Interviewer: An ImmA/IrrE family metallo-endopeptidase from unclassified Quinella offers a surface where greasy side chains lie among acids and bases. How can a 63-residue minibinder cover the first while accommodating the charges?

The target sequence is: MSRNIEMLANKVLQAEKISKPPINAERIAEFHFALDIEWTNFKNNDAAAQLSVSDKKIYMNESRADKFRANCGLKNFTIAHEIGHWVLHRNLVGQHSPKIEREAEKFATYLLMPEQFVRDEFAKFNSDALSDYFPVDRKVSSLAETFCVSYTAMRIRLSQWELKLIYVDKDGKVYRSKEEFLEQSGQIRLF

The starting binder is: MFFFDDDDDDDDARYEAQFRNFKKRFPDLFDDDDEDSYYSAYFYFFIYLFFGEDAFLSFYRRR

Designer: It has to match shape and charge locally, and each mutant tests that against the running best. All structures and effects on binding here are computed, with none measured.

Interviewer: What happens with F2Y and E35K?

Designer: Computed binding stays about level, so neither is kept. Binder position 2, in a loop, has no steady contact either way. In helix 2, Glu35 rests against the target's Gly94 and His96, contacts that lysine gives up.

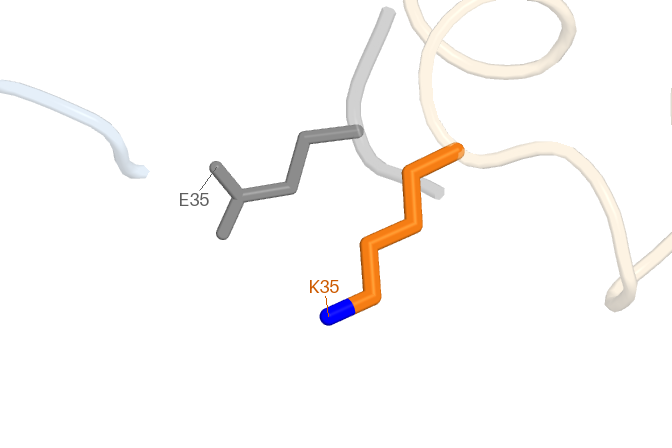
E35K, with the old binder laid onto the new pose; close-ups show old side chains gray, new ones orange and target residues blue, though none is near enough here. Throughout, dashed lines are the polar contacts of just the one model drawn; the text follows the consensus of the predictions, so the two can differ.

Interviewer: And F46L with Y60R?

Designer: That mutant comes out ahead in the prediction and becomes the running best. In helix 2, Leu46 keeps phenylalanine's contacts with the target's Phe77 and Glu105 and adds His81, which binder Phe43 now reaches too. In helix 3, Arg60 grazes the target's Arg64, where tyrosine had no steady partner. Leucine may fit more comfortably, but the edits aren't tested separately.

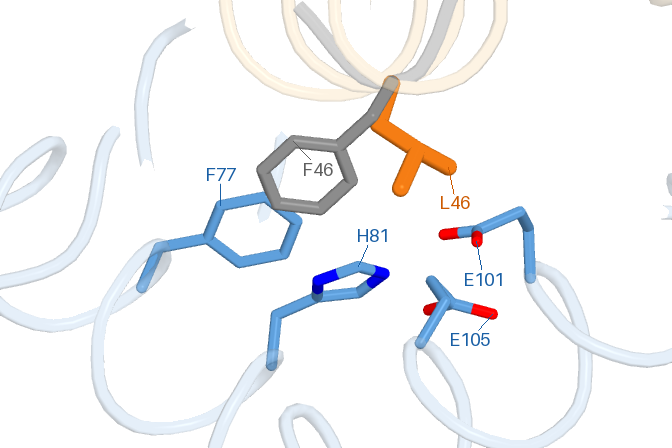
F46L beside the target's Phe77, His81, Glu101 and Glu105.

Interviewer: How does D8E with Y39R fare?

Designer: Computed binding goes up, and both carry forward. Glu8, in helix 1, retains aspartate's contacts with the target's Ser2, Lys106 and Trp161, adding a hydrogen bond to Ser2's backbone. In helix 2, Arg39 gives up tyrosine's hydrogen bond to the target's Glu82 and lies against Gln50 and His96. A positive charge may suit the nearby acids, though either edit could be responsible.

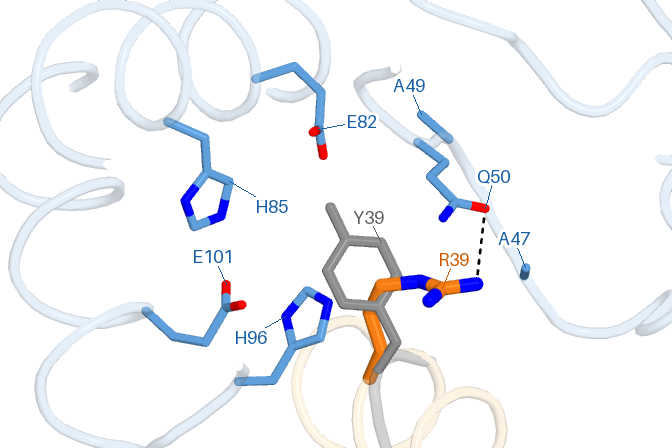
Y39R among the target's Gln50, Glu82, His96 and Glu101.

Interviewer: What about Y42V and R61A?

Designer: The prediction hardly moves, and the running best stands. Valine in helix 2 still touches the target's Glu101 but loses tyrosine's contact with Pro98. Binder position 61 bonds to the target's Arg64 through its backbone, which alanine can do equally well.

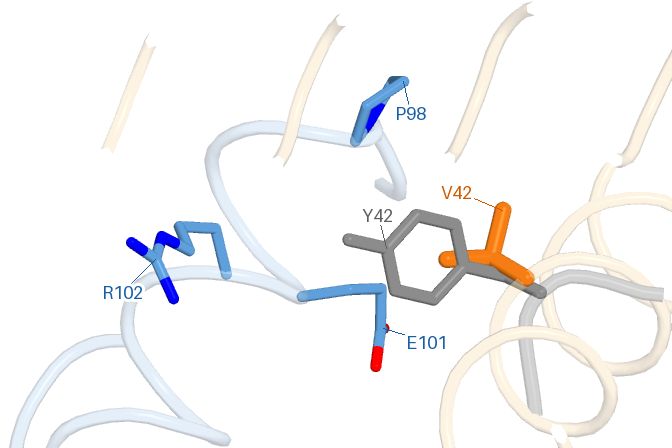
Y42V near the target's Pro98, Glu101 and Arg102.

Interviewer: Suppose the edits are D11E and E35D.

Designer: They tie with the running best in the prediction and are left out. In helix 1, the longer Glu11 swaps a hydrogen bond to the target's Trp161 backbone for one to Gln160 and a salt bridge with Arg102. Binder Asp35 settles against the target's His96. The new contacts may merely offset those lost.

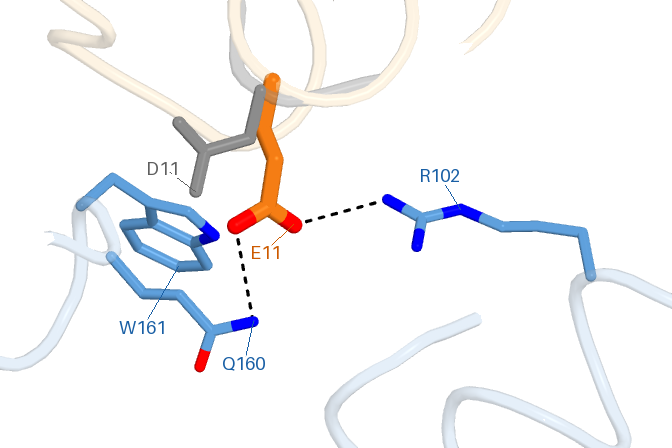
D11E with the target's Arg102, Gln160 and Trp161.

Interviewer: Where do F3L and F43I leave things?

Designer: Computed binding is essentially unchanged, so both are dropped. Binder position 3 loses only a glancing contact with the target's Lys178. Isoleucine at binder position 43 keeps the target's Ala48 and trades Thr78 for Ala49, suggesting that this spot accepts more than one hydrophobic shape.

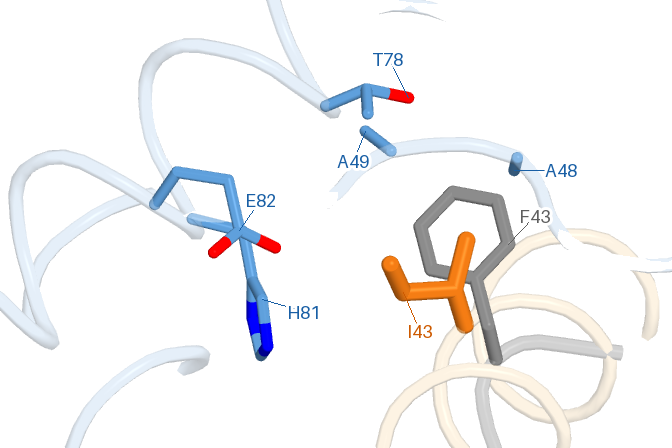
F43I near the target's Ala48, Ala49 and Thr78.

Interviewer: And S37N with F51L?

Designer: This mutant comes out far behind in the prediction and is rejected. Binder Asn37 turns serine's light touch on the target's Asn44 into a hydrogen bond. But Phe51, in helix 2, covers the target's Gly73, Leu74, Phe77 and Ser150, and leucine reaches only Leu74 and Phe77. Losing the broad ring is the likelier cause, though it isn't isolated.

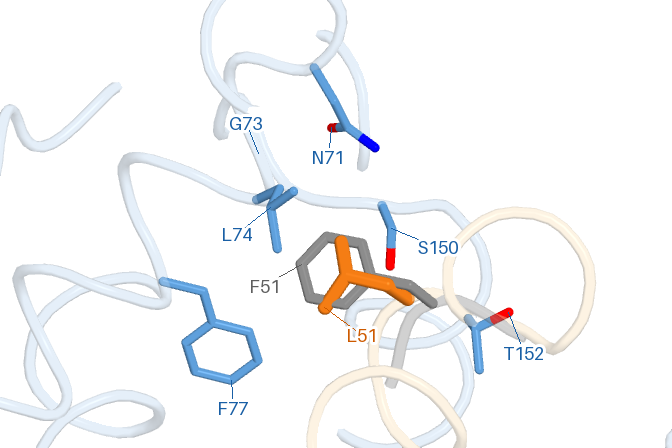
F51L against the target's Gly73, Leu74, Phe77 and Ser150.

Interviewer: What do E8D and R60E do?

Designer: Computed binding goes down, so Glu8 and Arg60 stay. Binder Asp8 keeps all of glutamate's partners, and position 60 only brushes the target's Arg64 with either charge. Elsewhere, binder Asp11 loses its bond to the target's Trp161 backbone, but the edited residues' own contacts don't explain the decline.

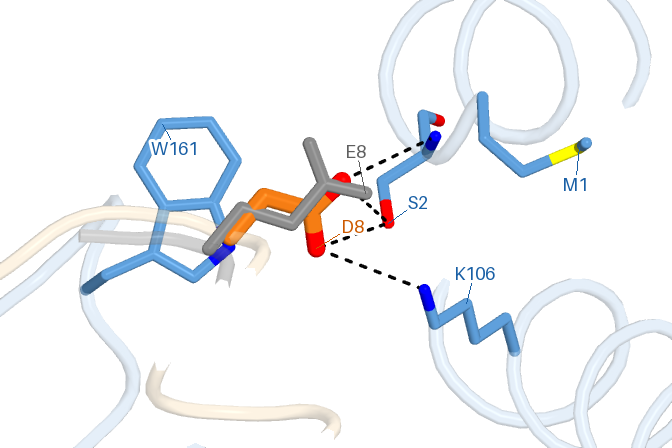
E8D beside the target's Ser2, Lys106 and Trp161.

Interviewer: How about F51D with R62Y?

Designer: Computed binding goes down sharply, and neither is kept. Binder Asp51 hydrogen-bonds to the target's Ser150 but abandons the ring's packing, leaving a charge beside a greasy patch. In the binder's tail, Tyr62 loses arginine's salt bridge to the target's Asp46. Both could hurt, but two different replacements for Phe51 now accompany large losses, which points toward that ring.

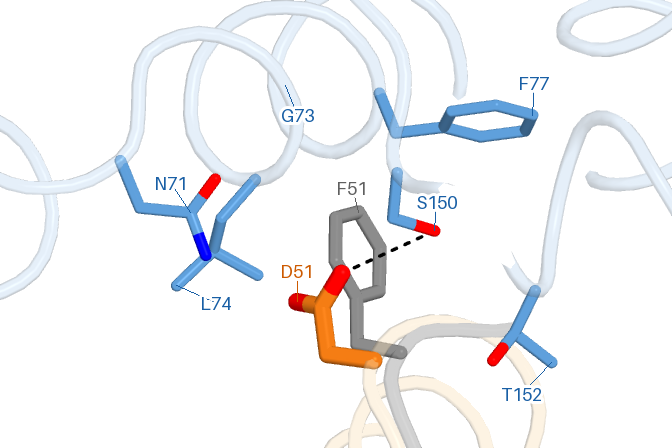
F51D facing the target's Leu74, Phe77 and Ser150.

Interviewer: What comes of Y38I and R62K?

Designer: The prediction shows no real difference, and the running best holds. Ile38, in helix 2, loses tyrosine's contacts with the target's His96, Ser97 and Pro98, so these seem dispensable. Binder Lys62 no longer touches the target's Asn45 but preserves the Asp46 salt bridge, as another cation can.

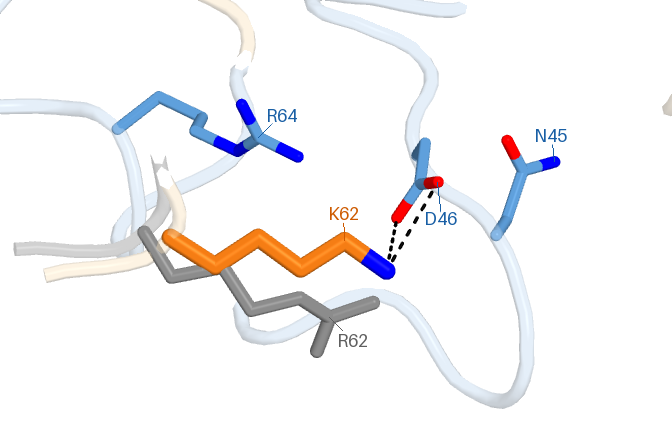
R62K near the target's Asn45, Asp46 and Arg64.

Interviewer: Take D5L and R14W.

Designer: Computed binding holds steady, and neither is adopted. Leu5, in the binder's opening loop, forfeits a salt bridge to the target's Lys178. In helix 1, Trp14 removes a positive charge near the target's Lys164 and contacts Ile156. A loss and a gain may be cancelling.

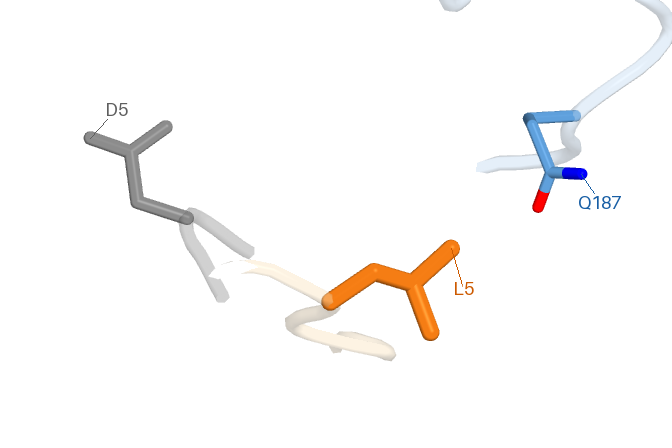
D5L, with the old binder laid onto the new pose, near the target's Gln187.

Interviewer: And F3Y together with F4W?

Designer: They come out even in the prediction and aren't retained. Both binder phenylalanines only skim the target's Lys178, and neither replacement finds a steady partner. Larger rings probably offer little when the loop doesn't seat them.

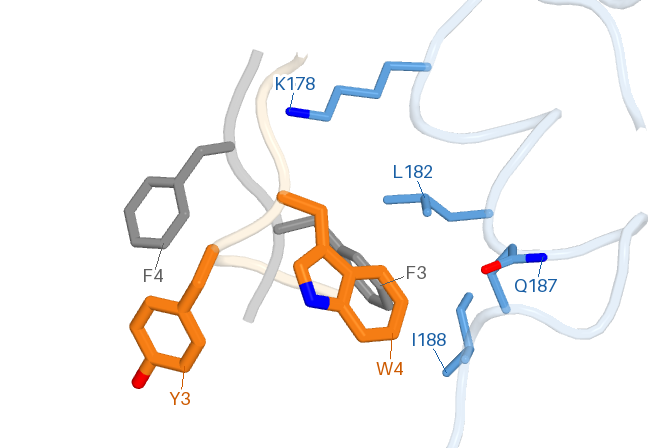
F3Y and F4W near the target's Lys178, Leu182, Gln187 and Ile188.

Interviewer: What is the result for F50R and R60D?

Designer: The pair comes out behind in the prediction and is discarded. In helix 2, Arg50 keeps phenylalanine's packing on the target's Phe77, Ala153 and Ile156 and forms a salt bridge with Glu105, but approaches the like-charged Arg102. Binder Asp60 has no steady contact. Arginine may imperfectly replace the ring, yet both mutants with an acid at 60 lose ground, so blame is uncertain.

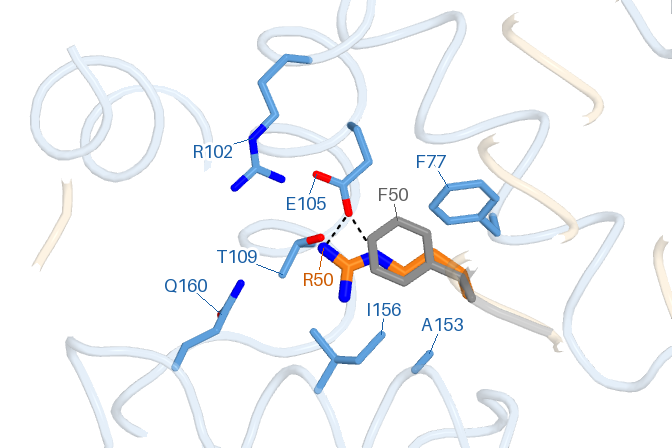
F50R among the target's Phe77, Arg102, Glu105, Ala153 and Ile156.

Interviewer: And F50S with R61Y?

Designer: Computed binding goes down a long way, so the running best remains. Binder Ser50 keeps the backbone hydrogen bonds to the target's Ser150 and Ala153, but packs only against Phe77. Binder Tyr61 loses the backbone bond to the target's Arg64. Alongside the arginine mutant, this suggests position 50 needs bulk, although the partner edits differ.

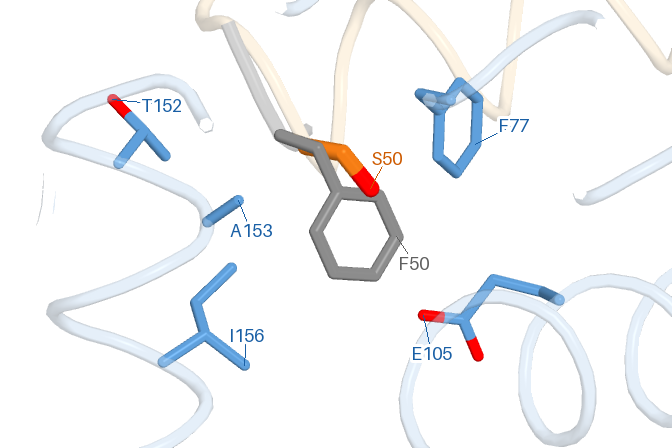
F50S beside the target's Phe77, Glu105, Ala153 and Ile156.

Interviewer: What follows from F3T and S58D?

Designer: There is no appreciable predicted change, and both are set aside. Binder Thr3 makes a backbone hydrogen bond to the target's Lys164. In helix 3, Asp58 keeps serine's backbone bond to the target's Lys67 and adds a salt bridge. Such pairs may earn little where water competes for them.

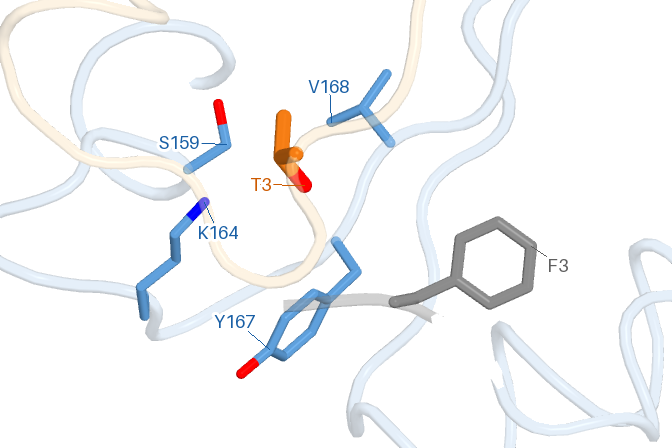
F3T, with the old binder laid onto the new pose, near the target's Lys164 and Tyr167.

Interviewer: How do S40R and F59Q compare?

Designer: They come out behind in the prediction and go no further. In helix 2, Arg40 loses serine's hydrogen bond to the target's Asn44. In helix 3, Phe59 nestles among the target's Ala48, Arg64, Lys67, Phe68 and Leu74; glutamine adds a hydrogen bond to Arg64 but packs only on Lys67. That bond probably can't repay the lost packing, though both edits may contribute.

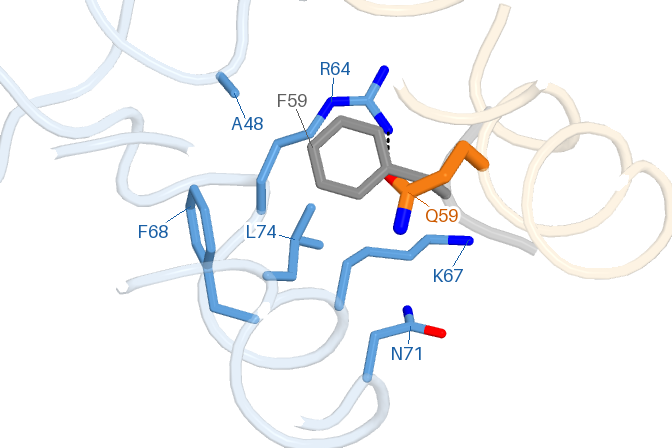
F59Q among the target's Ala48, Arg64, Lys67, Phe68 and Leu74.

Interviewer: And S40T with F59W?

Designer: Computed binding goes up, giving a new running best. Binder Thr40 keeps the bond to the target's Asn44 and the contact with Asp46, and also touches Ala47. Binder Trp59 preserves phenylalanine's packing and hydrogen-bonds to the target's Asp46 backbone, presumably through its ring NH. Each adds something while keeping what was there, and neither can be credited alone.

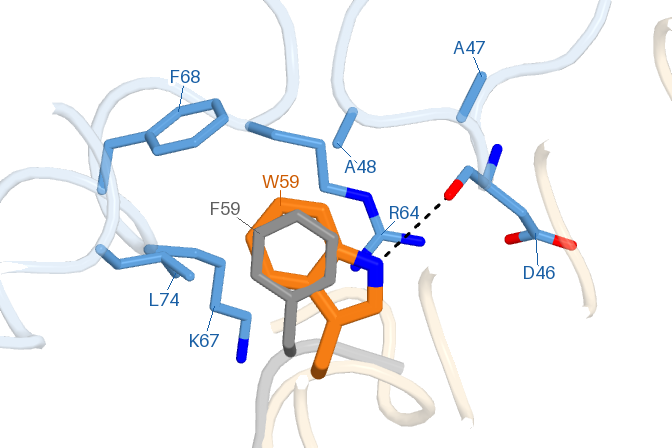
F59W with the target's Asp46, Ala48, Arg64, Lys67, Phe68 and Leu74.

Interviewer: What about Y15W and R39K?

Designer: That mutant comes out behind in the prediction, so neither is kept. In helix 1, Trp15 retains tyrosine's contact with the target's Arg102 and adds Glu105. Binder Arg39 by now bridges the target's Glu82 and Glu101, whereas lysine pairs only with Glu82 and touches His96. Arginine's broad charged group may span two acids better, though tryptophan could also be at fault.

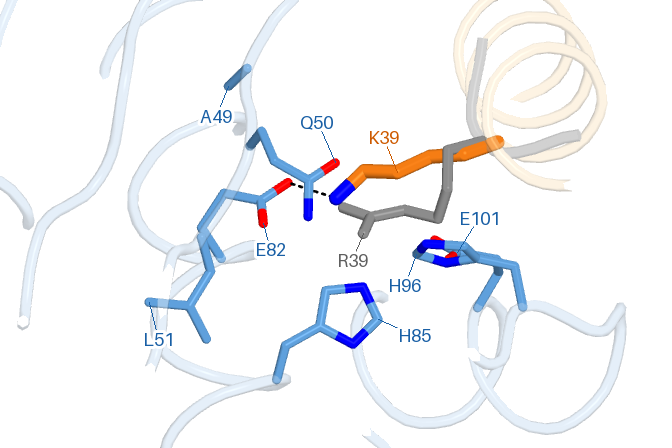
R39K near the target's Glu82, His96 and Glu101.

Interviewer: Which design is best overall?

Designer: The one carrying D8E, Y39R, S40T, F46L, F59W and Y60R, which comes out far ahead of the start with a confidently predicted interface.

Its sequence is: MFFFDDDEDDDDARYEAQFRNFKKRFPDLFDDDDEDSYRTAYFYFLIYLFFGEDAFLSWRRRR

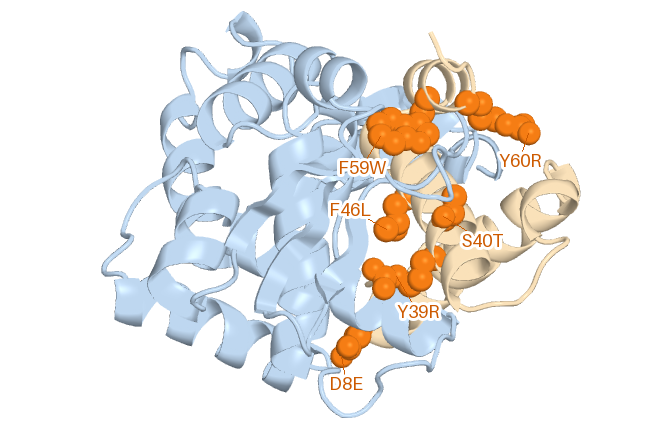
The final complex, with the target pale blue, the binder pale orange and side chains that differ from the start as orange spheres.

Interviewer: So what does this target want from a binder?

Designer: With the caution that edits came in pairs, the predictions favor a hydrophobic core: binder Phe50 and Phe51 over the target's Leu74, Phe77, Ala153 and Ile156, Leu46 beside Phe77 and His81, and a large aromatic at 59, preferably tryptophan, against Phe68 and Leu74.

Around that core, they favor binder arginine at 39 between the target's Glu82 and Glu101, a small hydroxyl side chain at 40 for Asn44, glutamate at 8 for Ser2 and Lys106, and a cation at 62 for Asp46. Binder Arg60 belongs to the favored set without a clear structural reason, while the opening loop and positions 35, 38, 42 and 43 tolerate the changes tried.

The predictions argue against an acid at binder position 60 and, above all, against smaller or polar replacements for the rings at 50, 51 and 59, even when these bring a new hydrogen bond or salt bridge.